Biochemist: Which surface of the target, protein MIX23, does this 87-residue minibinder cover?

The target sequence is MSSSAQVDCKDLAAFMTRLGALRKADDSVIIELNDALPTQSFHPKNSRATCEHVGKRLAELQLERIALIERCLSENQQQENSVPQGTMEARLLRNTIRQIRAEFEVEEIIGARTRKAVDERCGKIF

The starting binder is MERERERERYRAIRAVYLRLIRLLRKGFAGMSRSEFFRELKKEFPEYSLEDFADILREAAKLGLIDGEDAEELVEYLRDLFREAASQ

In silico complex, binder last:
């Protein structure tokens, strides 16, 4: 699980595994939020700090996922320049690019779910 | 329950499909056909041609690959298996 900003983007399975691990990290942050607020004091300052920290961590995790998707999309798109058109190699590469690009749509869904979960516990404190 | 089972099935097919596509891309990028067959059997020692065809067709049903591309890959693998059997 090291800082693997250097995932081999030509290996779509490796890309999806790394992206999946980063996506699972959101779950841990939401669990920490849920655990912390019932045991935090009733003071608004403590709740606000926890909510701001969780919001920042979720945003940072999503930025990391977006950077991974953008890098792997770019690297595969650059590879198109060296692959002859009309070959199965070109078609498989185009398919890989399409699958990577679709992960942005999944990120939009995750972001909406994550924001909803934080709003439910943090409300107007944000 | 049935939506959860369907998601698990999708992920299982996708996982095998992605492993197969990785090898196919490497093969088309520069392996000889005999070397590719050996790598294919090394990665999938228990898979027959019919198993690969099933994966590619299931992937096509799930939208992971165009149906025409899937069938072309099945024919490519069929020719590959035929060549290996004649060795």
């Amino acid at each position: 699980m090291s800082s693997s900003a250097q995932v081999d983007c030509k290996d779509l399975a490796a890309f999806m595994t790394r992206l999946g691990a980063l996506r699972k990290a959101d779950d841990s942050v939401i669990i920490e939020l849920n655990d912390a607020l019932p045991t935090q004091s009733f003071h608004p300052k403590n709740s606000r700090a926890t909510c701001e920290h969780v919001g920042k961590r979720l945003a940072e995790l999503q930025l990391e996922r977006i950077a991974l998707i953008e890098r792997c999309l770019s690297e595969n798109q650059q590879q198109e320049n060296s692959v002859p058109q009309g070959t199965m190699e070109a078609r498989l590469l185009r398919n890989t690019i399409r699958q990577i690009r679709a992960e942005f749509e999944v990120e939009e869904i995750i972001g909406a779910r994550t924001r909803k979960a934080v709003d439910e516990r943090c409300g107007k404190i944000f | 329950m049935e939506r959860e089972r369907e998601r698990e099935r999708y992920r299982a097919i996708r996982a095998v499909y992605l492993r197969l596509i990785r090898l196919l891309r490497k093969g088309f990028a520069g392996m000889s056909r005999s070397e590719f067959f050996r790598e294919l059997k090394k990665e999938f020692p228990e898979y027959s041609l019919e198993d690969f065809a099933d994966i590619l067709r299931e992937a096509a049903k799930l939208g992971l690959i165009d149906g025409e591309d899937a069938e072309e890959l099945v024919e490519y693998l069929r020719d590959l298996f035929r060549e290996a059997a004649s060795q």

Structural biologist: It covers a mostly helical surface, including the target's Lys10 to Met16, Asn76 and Gln79, and Met88 to Glu103. All structures and binding outcomes here are computational estimates, not measurements. Each round is compared with the working design, the best so far, and only improvements carry forward.

Biochemist: What comes of changing aspartate 69 to tyrosine and leucine 73 to alanine, in the binder's fourth helix?

Structural biologist: Predicted binding is greatly reduced. Asp69 forms a salt bridge with target Arg91, and Leu73 rests against target Met88. Losing the charge and shrinking the leucine may both hurt, but the variant cannot be placed reliably on the target.

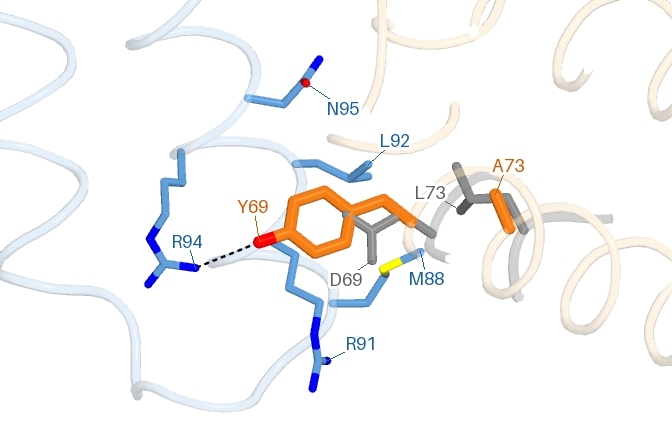
Aspartate 69 to tyrosine and leucine 73 to alanine near Met88 and Arg91, with old side chains gray, new ones orange and target residues blue. Each close-up shows one of several predicted models, with close polar atoms joined by dashes; the discussion ignores those that don't recur across predictions.

Biochemist: And arginine 14 to lysine in the first helix, with glutamate 68 to valine in the fourth?

Structural biologist: Predicted binding is about unchanged. Arg14 lies against target Met16 and pairs with Glu103, whereas lysine only grazes Met16, so that salt bridge seems dispensable here. Either residue at 68 just brushes target Arg91.

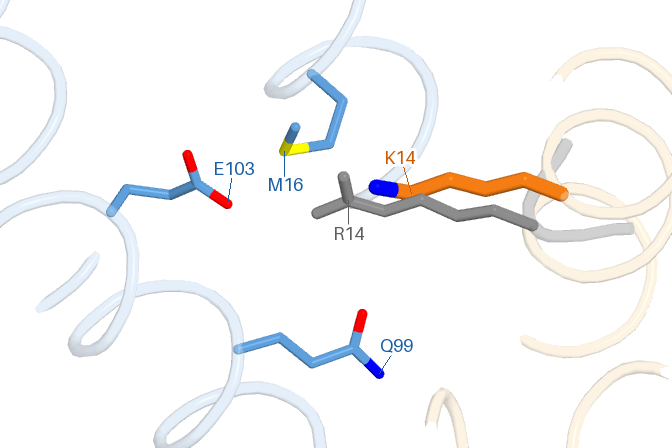
Arginine 14 to lysine, with target Met16, Gln99 and Glu103.

Biochemist: What about isoleucine 65 to threonine, in a binder loop?

Structural biologist: That is computed to be unfavorable. Ile65 lightly touches target Leu92, Asn95 and Arg98. The smaller, more polar threonine loses Leu92, and new packing there by binder Leu73 apparently doesn't compensate.

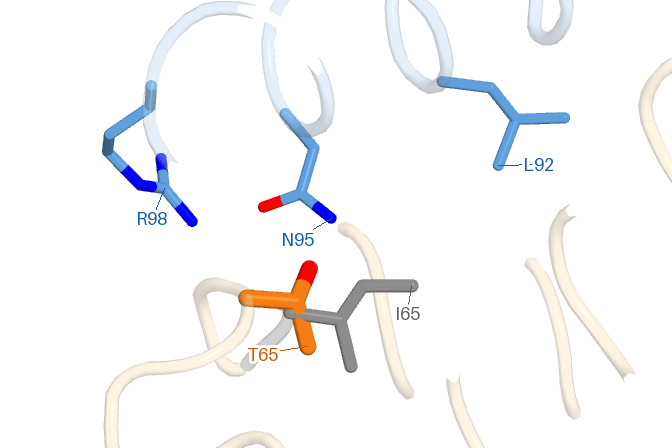
Isoleucine 65 to threonine, with target Leu92, Asn95 and Arg98.

Biochemist: How do phenylalanine 28 to glutamate and alanine 29 to arginine fare, in the first helix?

Structural biologist: They are predicted to weaken binding sharply, leaving no dependable model of the complex. Phe28 covers target Met88, Glu89 and Leu92, while Ala29 skims Glu89. Glutamate probably suits that greasy, partly acidic patch poorly, though the arginine may contribute.

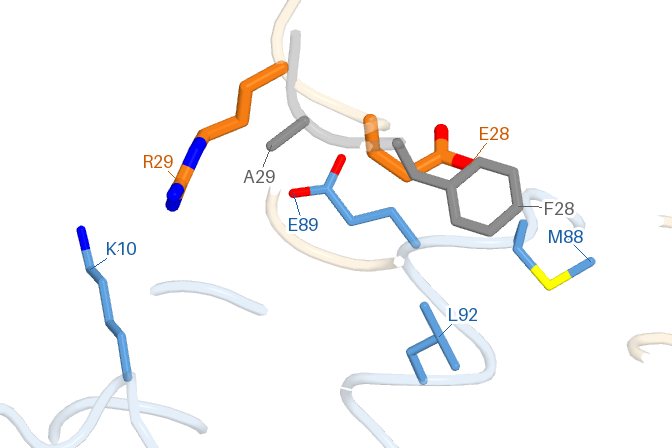
Phenylalanine 28 to glutamate and alanine 29 to arginine, with target Met88, Glu89 and Leu92.

Biochemist: Back in the loop, what does isoleucine 65 to asparagine do?

Structural biologist: Predicted binding is reduced. Asparagine keeps only a faint touch on target Asn95, and the backbone of binder Leu64 loses its hydrogen bond to target Gln99. A hydrophobic residue at 65 may help hold the loop in position.

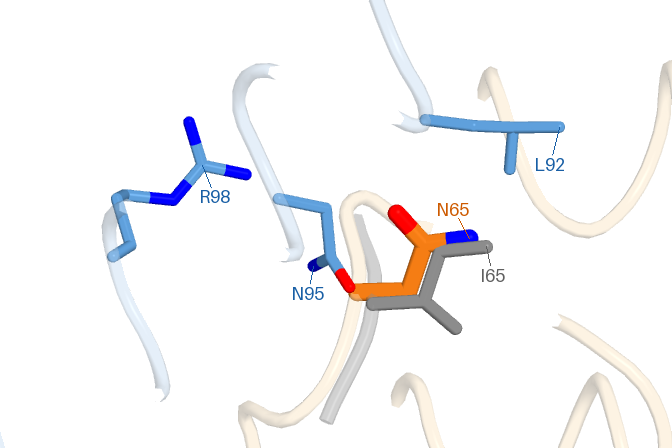
Isoleucine 65 to asparagine, with target Leu92, Asn95 and Arg98.

Biochemist: And tyrosine 17 to arginine in the first helix, with glutamate 72 to arginine in the fourth?

Structural biologist: This is expected to be a much weaker binder, and its placement is uncertain. Tyr17 hydrogen-bonds to target Asn95, while Glu72 meets target Met88 and pairs with Arg91. Reversing that charge could repel Arg91, but the round doesn't separate the two changes.

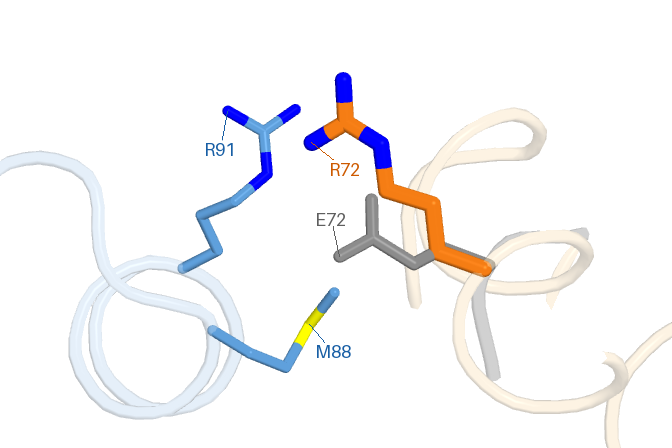
Glutamate 72 to arginine, with target Met88 and Arg91.

Biochemist: What about arginine 25 to tryptophan, in the first helix?

Structural biologist: It is computed to be highly unfavorable. Arg25 lies against target Leu92 and hydrogen-bonds to Asn76, Gln79, Thr96 and the Lys10 backbone. No trustworthy arrangement emerges with tryptophan, whose rigid ring presumably cannot replace arginine's fan of hydrogen-bond donors.

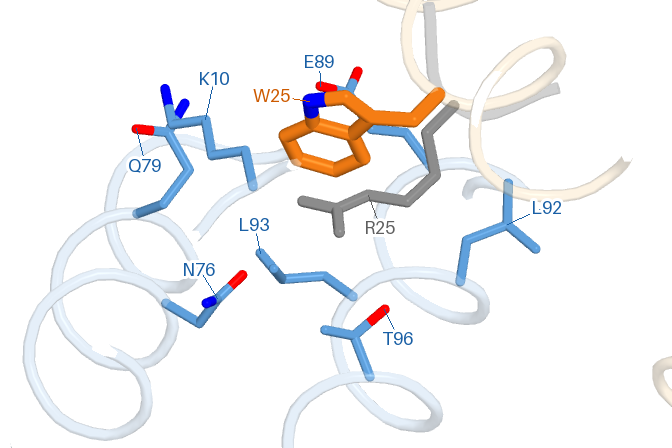
Arginine 25 to tryptophan, with target Lys10, Asn76, Gln79 and Thr96.

Biochemist: And alanine 53 to leucine in the third helix, with leucine 64 to isoleucine in the loop?

Structural biologist: Predicted binding is improved, and both enter the working design. The backbone at 64 keeps its hydrogen bonds to target Asn95 and Gln99 and adds Arg98. Binder Arg14 gains hydrogen bonds to target Gln99, and binder Ile21 settles against target Leu92. Isoleucine's branching near the backbone may steady the loop. Position 53 has no lasting target contact either way, but could help indirectly.

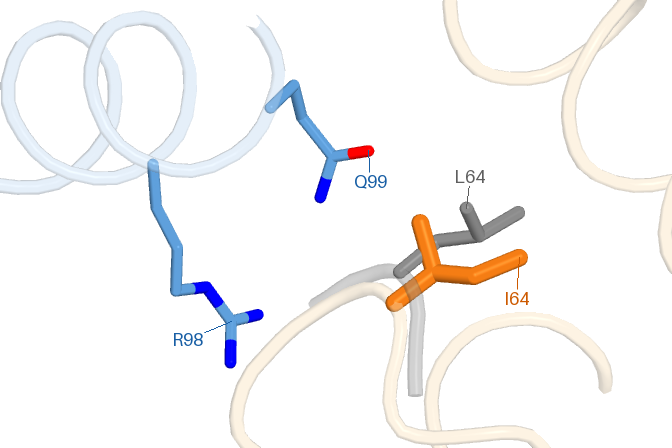
Leucine 64 to isoleucine, with target Arg98 and Gln99.

Biochemist: What follows from arginine 14 to methionine and arginine 22 to tyrosine, along the first helix?

Structural biologist: Predicted binding is greatly reduced. Met14 loses the salt bridge to target Glu103 and the hydrogen bonds to Gln99. Tyr22 contacts target Lys10 and Asp11 and hydrogen-bonds to Asp8, but gives up the Asp11 salt bridge. Binder Leu18, Ile21 and Arg25 lose contacts too. Removing both positive charges opposite acidic residues may unseat the helix.

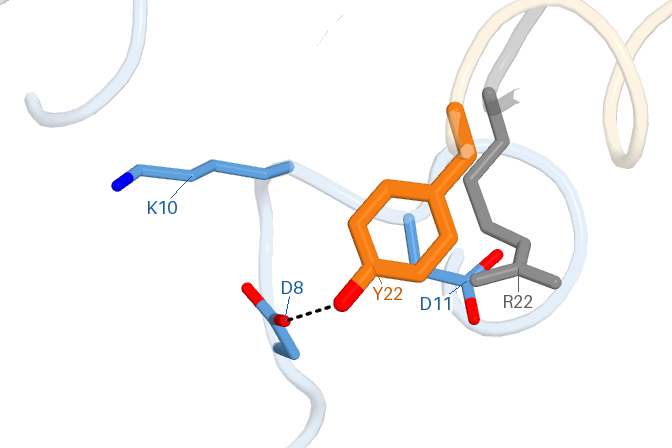
Arginine 22 to tyrosine, with target Asp8, Lys10 and Asp11.

Biochemist: How about glutamate 72 to aspartate?

Structural biologist: Predicted binding is essentially unchanged. The shorter acid still reaches target Met88 and pairs with Arg91, so either length seems to serve. Binder Tyr17 gains packing against target Asn95 without evident benefit.

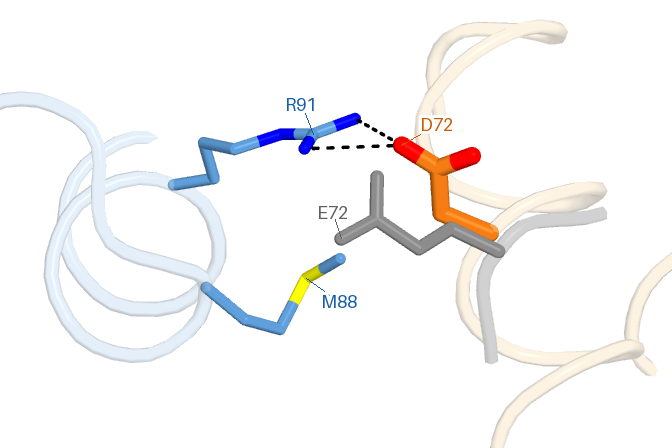
Glutamate 72 to aspartate, with target Met88 and Arg91.

Biochemist: And leucine 24 to valine in the first helix, with leucine 73 to methionine?

Structural biologist: The pair is predicted to weaken binding severely, with no reliable bound structure. Leu24 only grazes target Leu92, and Leu73 leans on target Met88, so the contacts don't explain so large an effect. Valine's poorer fit in helices is one possibility.

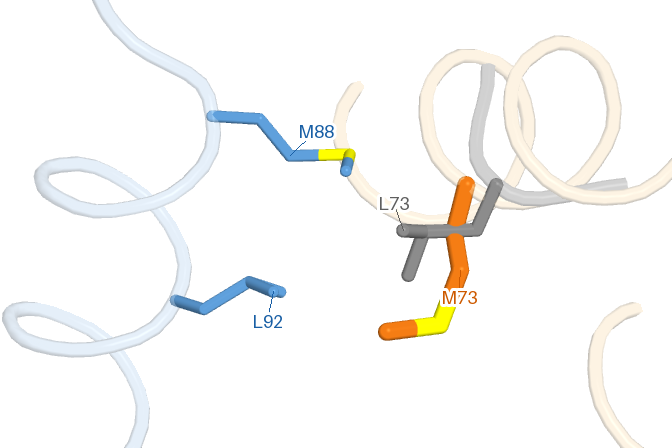
Leucine 73 to methionine, with target Met88 and Leu92.

Biochemist: What of leucine 18 to valine in the first helix, with isoleucine 64 to tryptophan?

Structural biologist: That is expected to be a far weaker binder. Val18 keeps target Leu12 and Ala13 but no longer reaches Met16 or Gln99. Trp64 loses the backbone hydrogen bonds to target Asn95, Arg98 and Gln99, and binder Ile21 loses its packing. An underfilled patch and a crowded loop could both contribute.

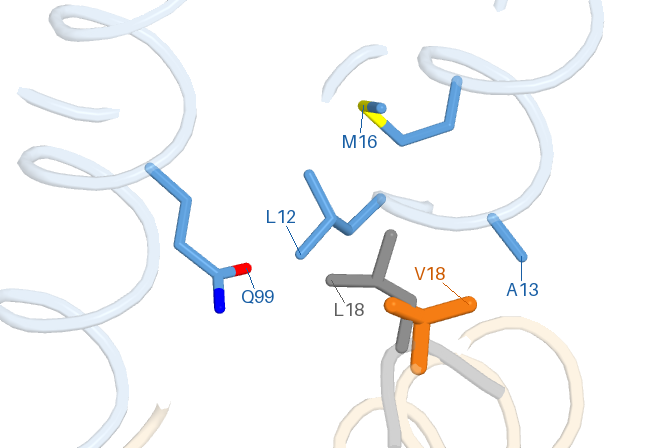
Leucine 18 to valine, with target Leu12, Ala13, Met16 and Gln99.

Biochemist: And leucine 73 to serine?

Structural biologist: It is computed to be roughly neutral. Serine hardly reaches target Met88, while binder Ala29 gains packing against target Glu89 and binder Arg25 shifts its packing from target Thr96 to Leu93. Leu73 thus seems dispensable, which casts suspicion on the changes at 69 and 24 in the earlier pairs.

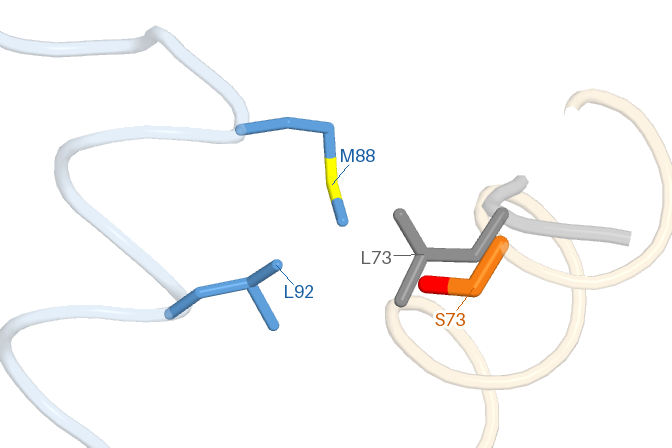
Leucine 73 to serine, with target Met88 and Leu92.

Biochemist: What happens with tyrosine 17 to phenylalanine and lysine 26 to alanine, both in the first helix?

Structural biologist: They are predicted to strengthen binding and join the working design. Lacking the hydroxyl, Phe17 rests against target Asn95 instead of hydrogen-bonding to it. Binder Arg14 gains contact with target Met16 but loses its bond to the Gln99 backbone. Neither residue at 26 steadily touches the target, though alanine may stabilize the helix. Either change could be responsible.

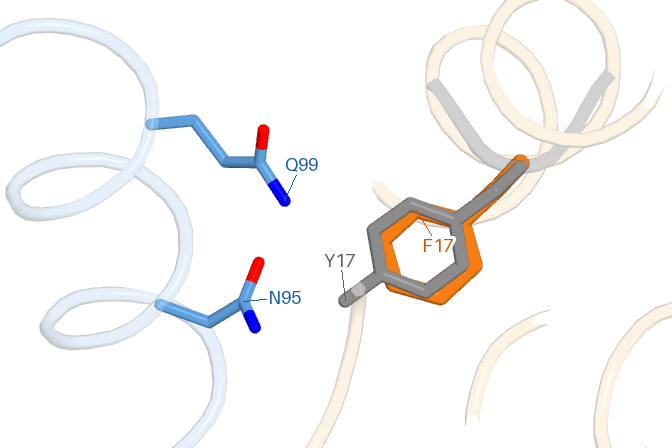
Tyrosine 17 to phenylalanine, with target Asn95 and Gln99.

Biochemist: And leucine 18 to phenylalanine?

Structural biologist: This is expected to be a stronger binder, and it becomes the working design. The ring keeps target Leu12, Ala13 and Met16 and also reaches Gln99. It probably fills this largely hydrophobic patch better, outweighing the contacts that binder Arg14 and Phe17 give up.

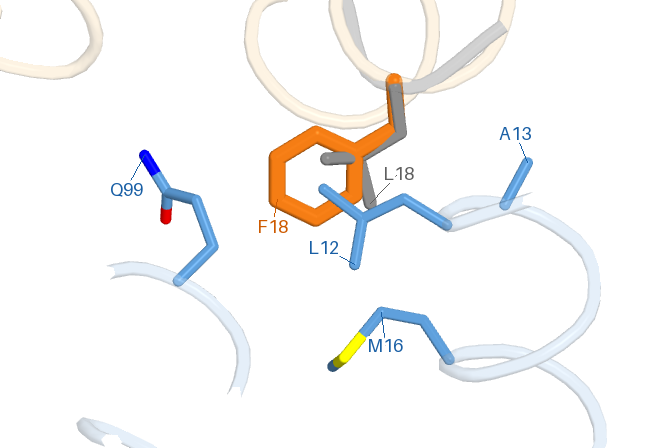
Leucine 18 to phenylalanine, with target Leu12, Ala13, Met16 and Gln99.

Biochemist: What does isoleucine 65 to alanine do?

Structural biologist: Predicted binding is sharply reduced, and the binder has no well-defined position. Ile65's light contacts with target Leu92, Asn95 and Arg98 hardly account for that. As with threonine and asparagine, the loop may be missing hydrophobic bulk that supports it.

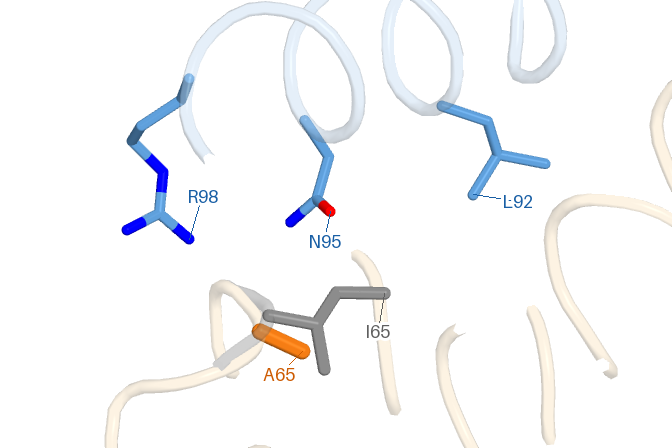
Isoleucine 65 to alanine, overlaid on the earlier design's pose, with target Leu92, Asn95 and Arg98.

Biochemist: How about arginine 25 to asparagine with leucine 73 to isoleucine?

Structural biologist: Together they are computed to be very unfavorable. Ile73 still meets target Met88, but Asn25 loses the hydrogen bonds to target Asn76, Gln79 and Thr96, and binder Ile21 loses its packing against target Asn95. Position 25 is the likelier cause, since asparagine is polar but short and uncharged.

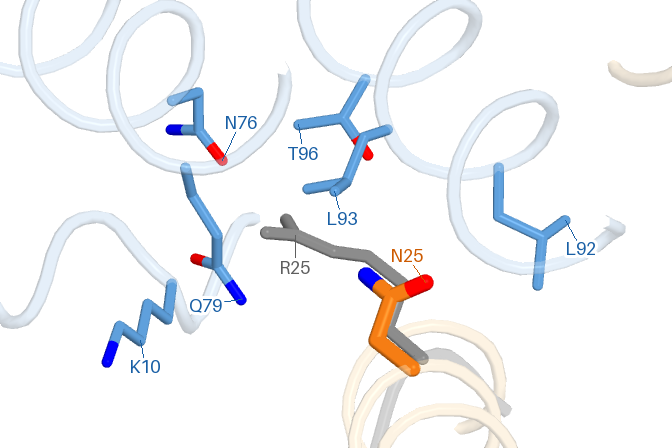
Arginine 25 to asparagine, with target Asn76, Gln79, Leu92 and Thr96.

Biochemist: And phenylalanine 17 to lysine?

Structural biologist: It is predicted to weaken binding greatly, and no convincing complex emerges. Phe17 only brushes target Asn95 in the working design, so direct contact explains little. The ring may support the binder's own packing, or positive charge may be unwelcome here, consistent with the earlier round containing Arg17.

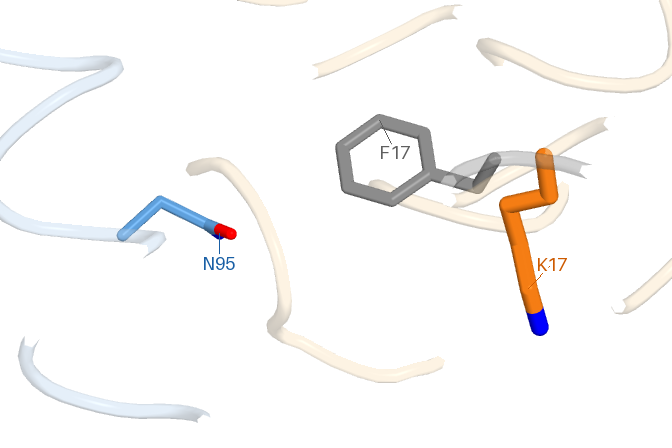
Phenylalanine 17 to lysine, overlaid on the earlier design's pose, with target Asn95.

Biochemist: What about phenylalanine 28 to histidine with isoleucine 65 to leucine?

Structural biologist: Predicted binding is about the same, so neither is kept. His28 retains target Met88 and Glu89, and Leu65 still skims target Asn95 and Arg98. Both lose target Leu92, but binder Leu73 now lies against it, and binder Ala29 against target Glu89. Keeping a ring at 28 and hydrophobic bulk at 65 may be enough.

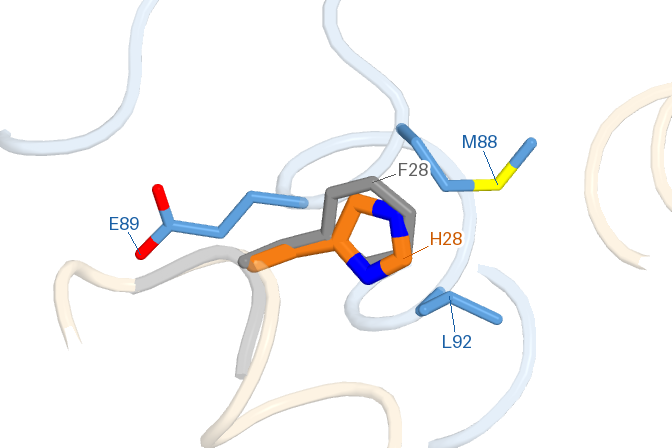
Phenylalanine 28 to histidine, with target Met88, Glu89 and Leu92.

Biochemist: Which design is best overall?

Structural biologist: The one combining tyrosine 17 to phenylalanine, leucine 18 to phenylalanine, lysine 26 to alanine, alanine 53 to leucine and leucine 64 to isoleucine. It is expected to be a much stronger binder than the start, and its interface is modelled with confidence.

Its sequence is MERERERERYRAIRAVFFRLIRLLRAGFAGMSRSEFFRELKKEFPEYSLEDFLDILREAAKLGIIDGEDAEELVEYLRDLFREAASQ

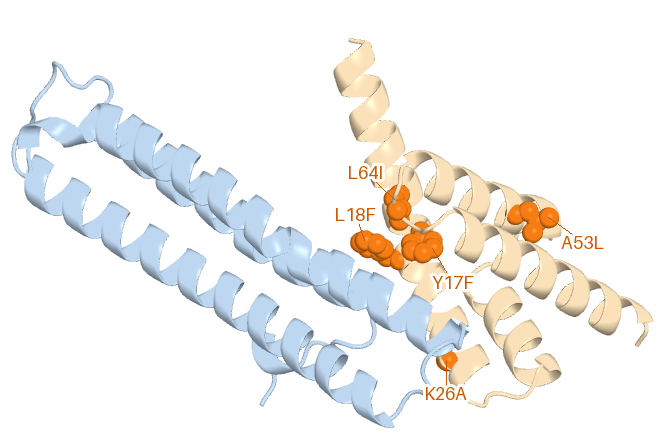
The whole final complex, with the target pale blue, the binder pale orange and side chains that differ from the start as orange spheres.

Biochemist: So what does this target want from a binder?

Structural biologist: The predictions favor a first helix with arginine at 25 to hydrogen-bond to target Asn76, Gln79 and Thr96, phenylalanine at 18 over target Leu12, Ala13 and Met16, and rings at 17 and 28. In the loop, they favor isoleucine at 64, its backbone bonded to target Asn95, Arg98 and Gln99, beside isoleucine or perhaps leucine at 65. Around these sit complementary charges: binder Arg22 and Arg14 facing target Asp11 and Glu103, and acids at 69 and 72 facing target Arg91.

They tolerate lysine at 14, aspartate at 72 and serine at 73. They disfavor replacing Arg25, lysine at 17, and small or polar residues at 65. From paired changes, and so less certainly, they also argue against removing the complementary charges, an acid at 28, valine at 18 or 24, and tryptophan at 64.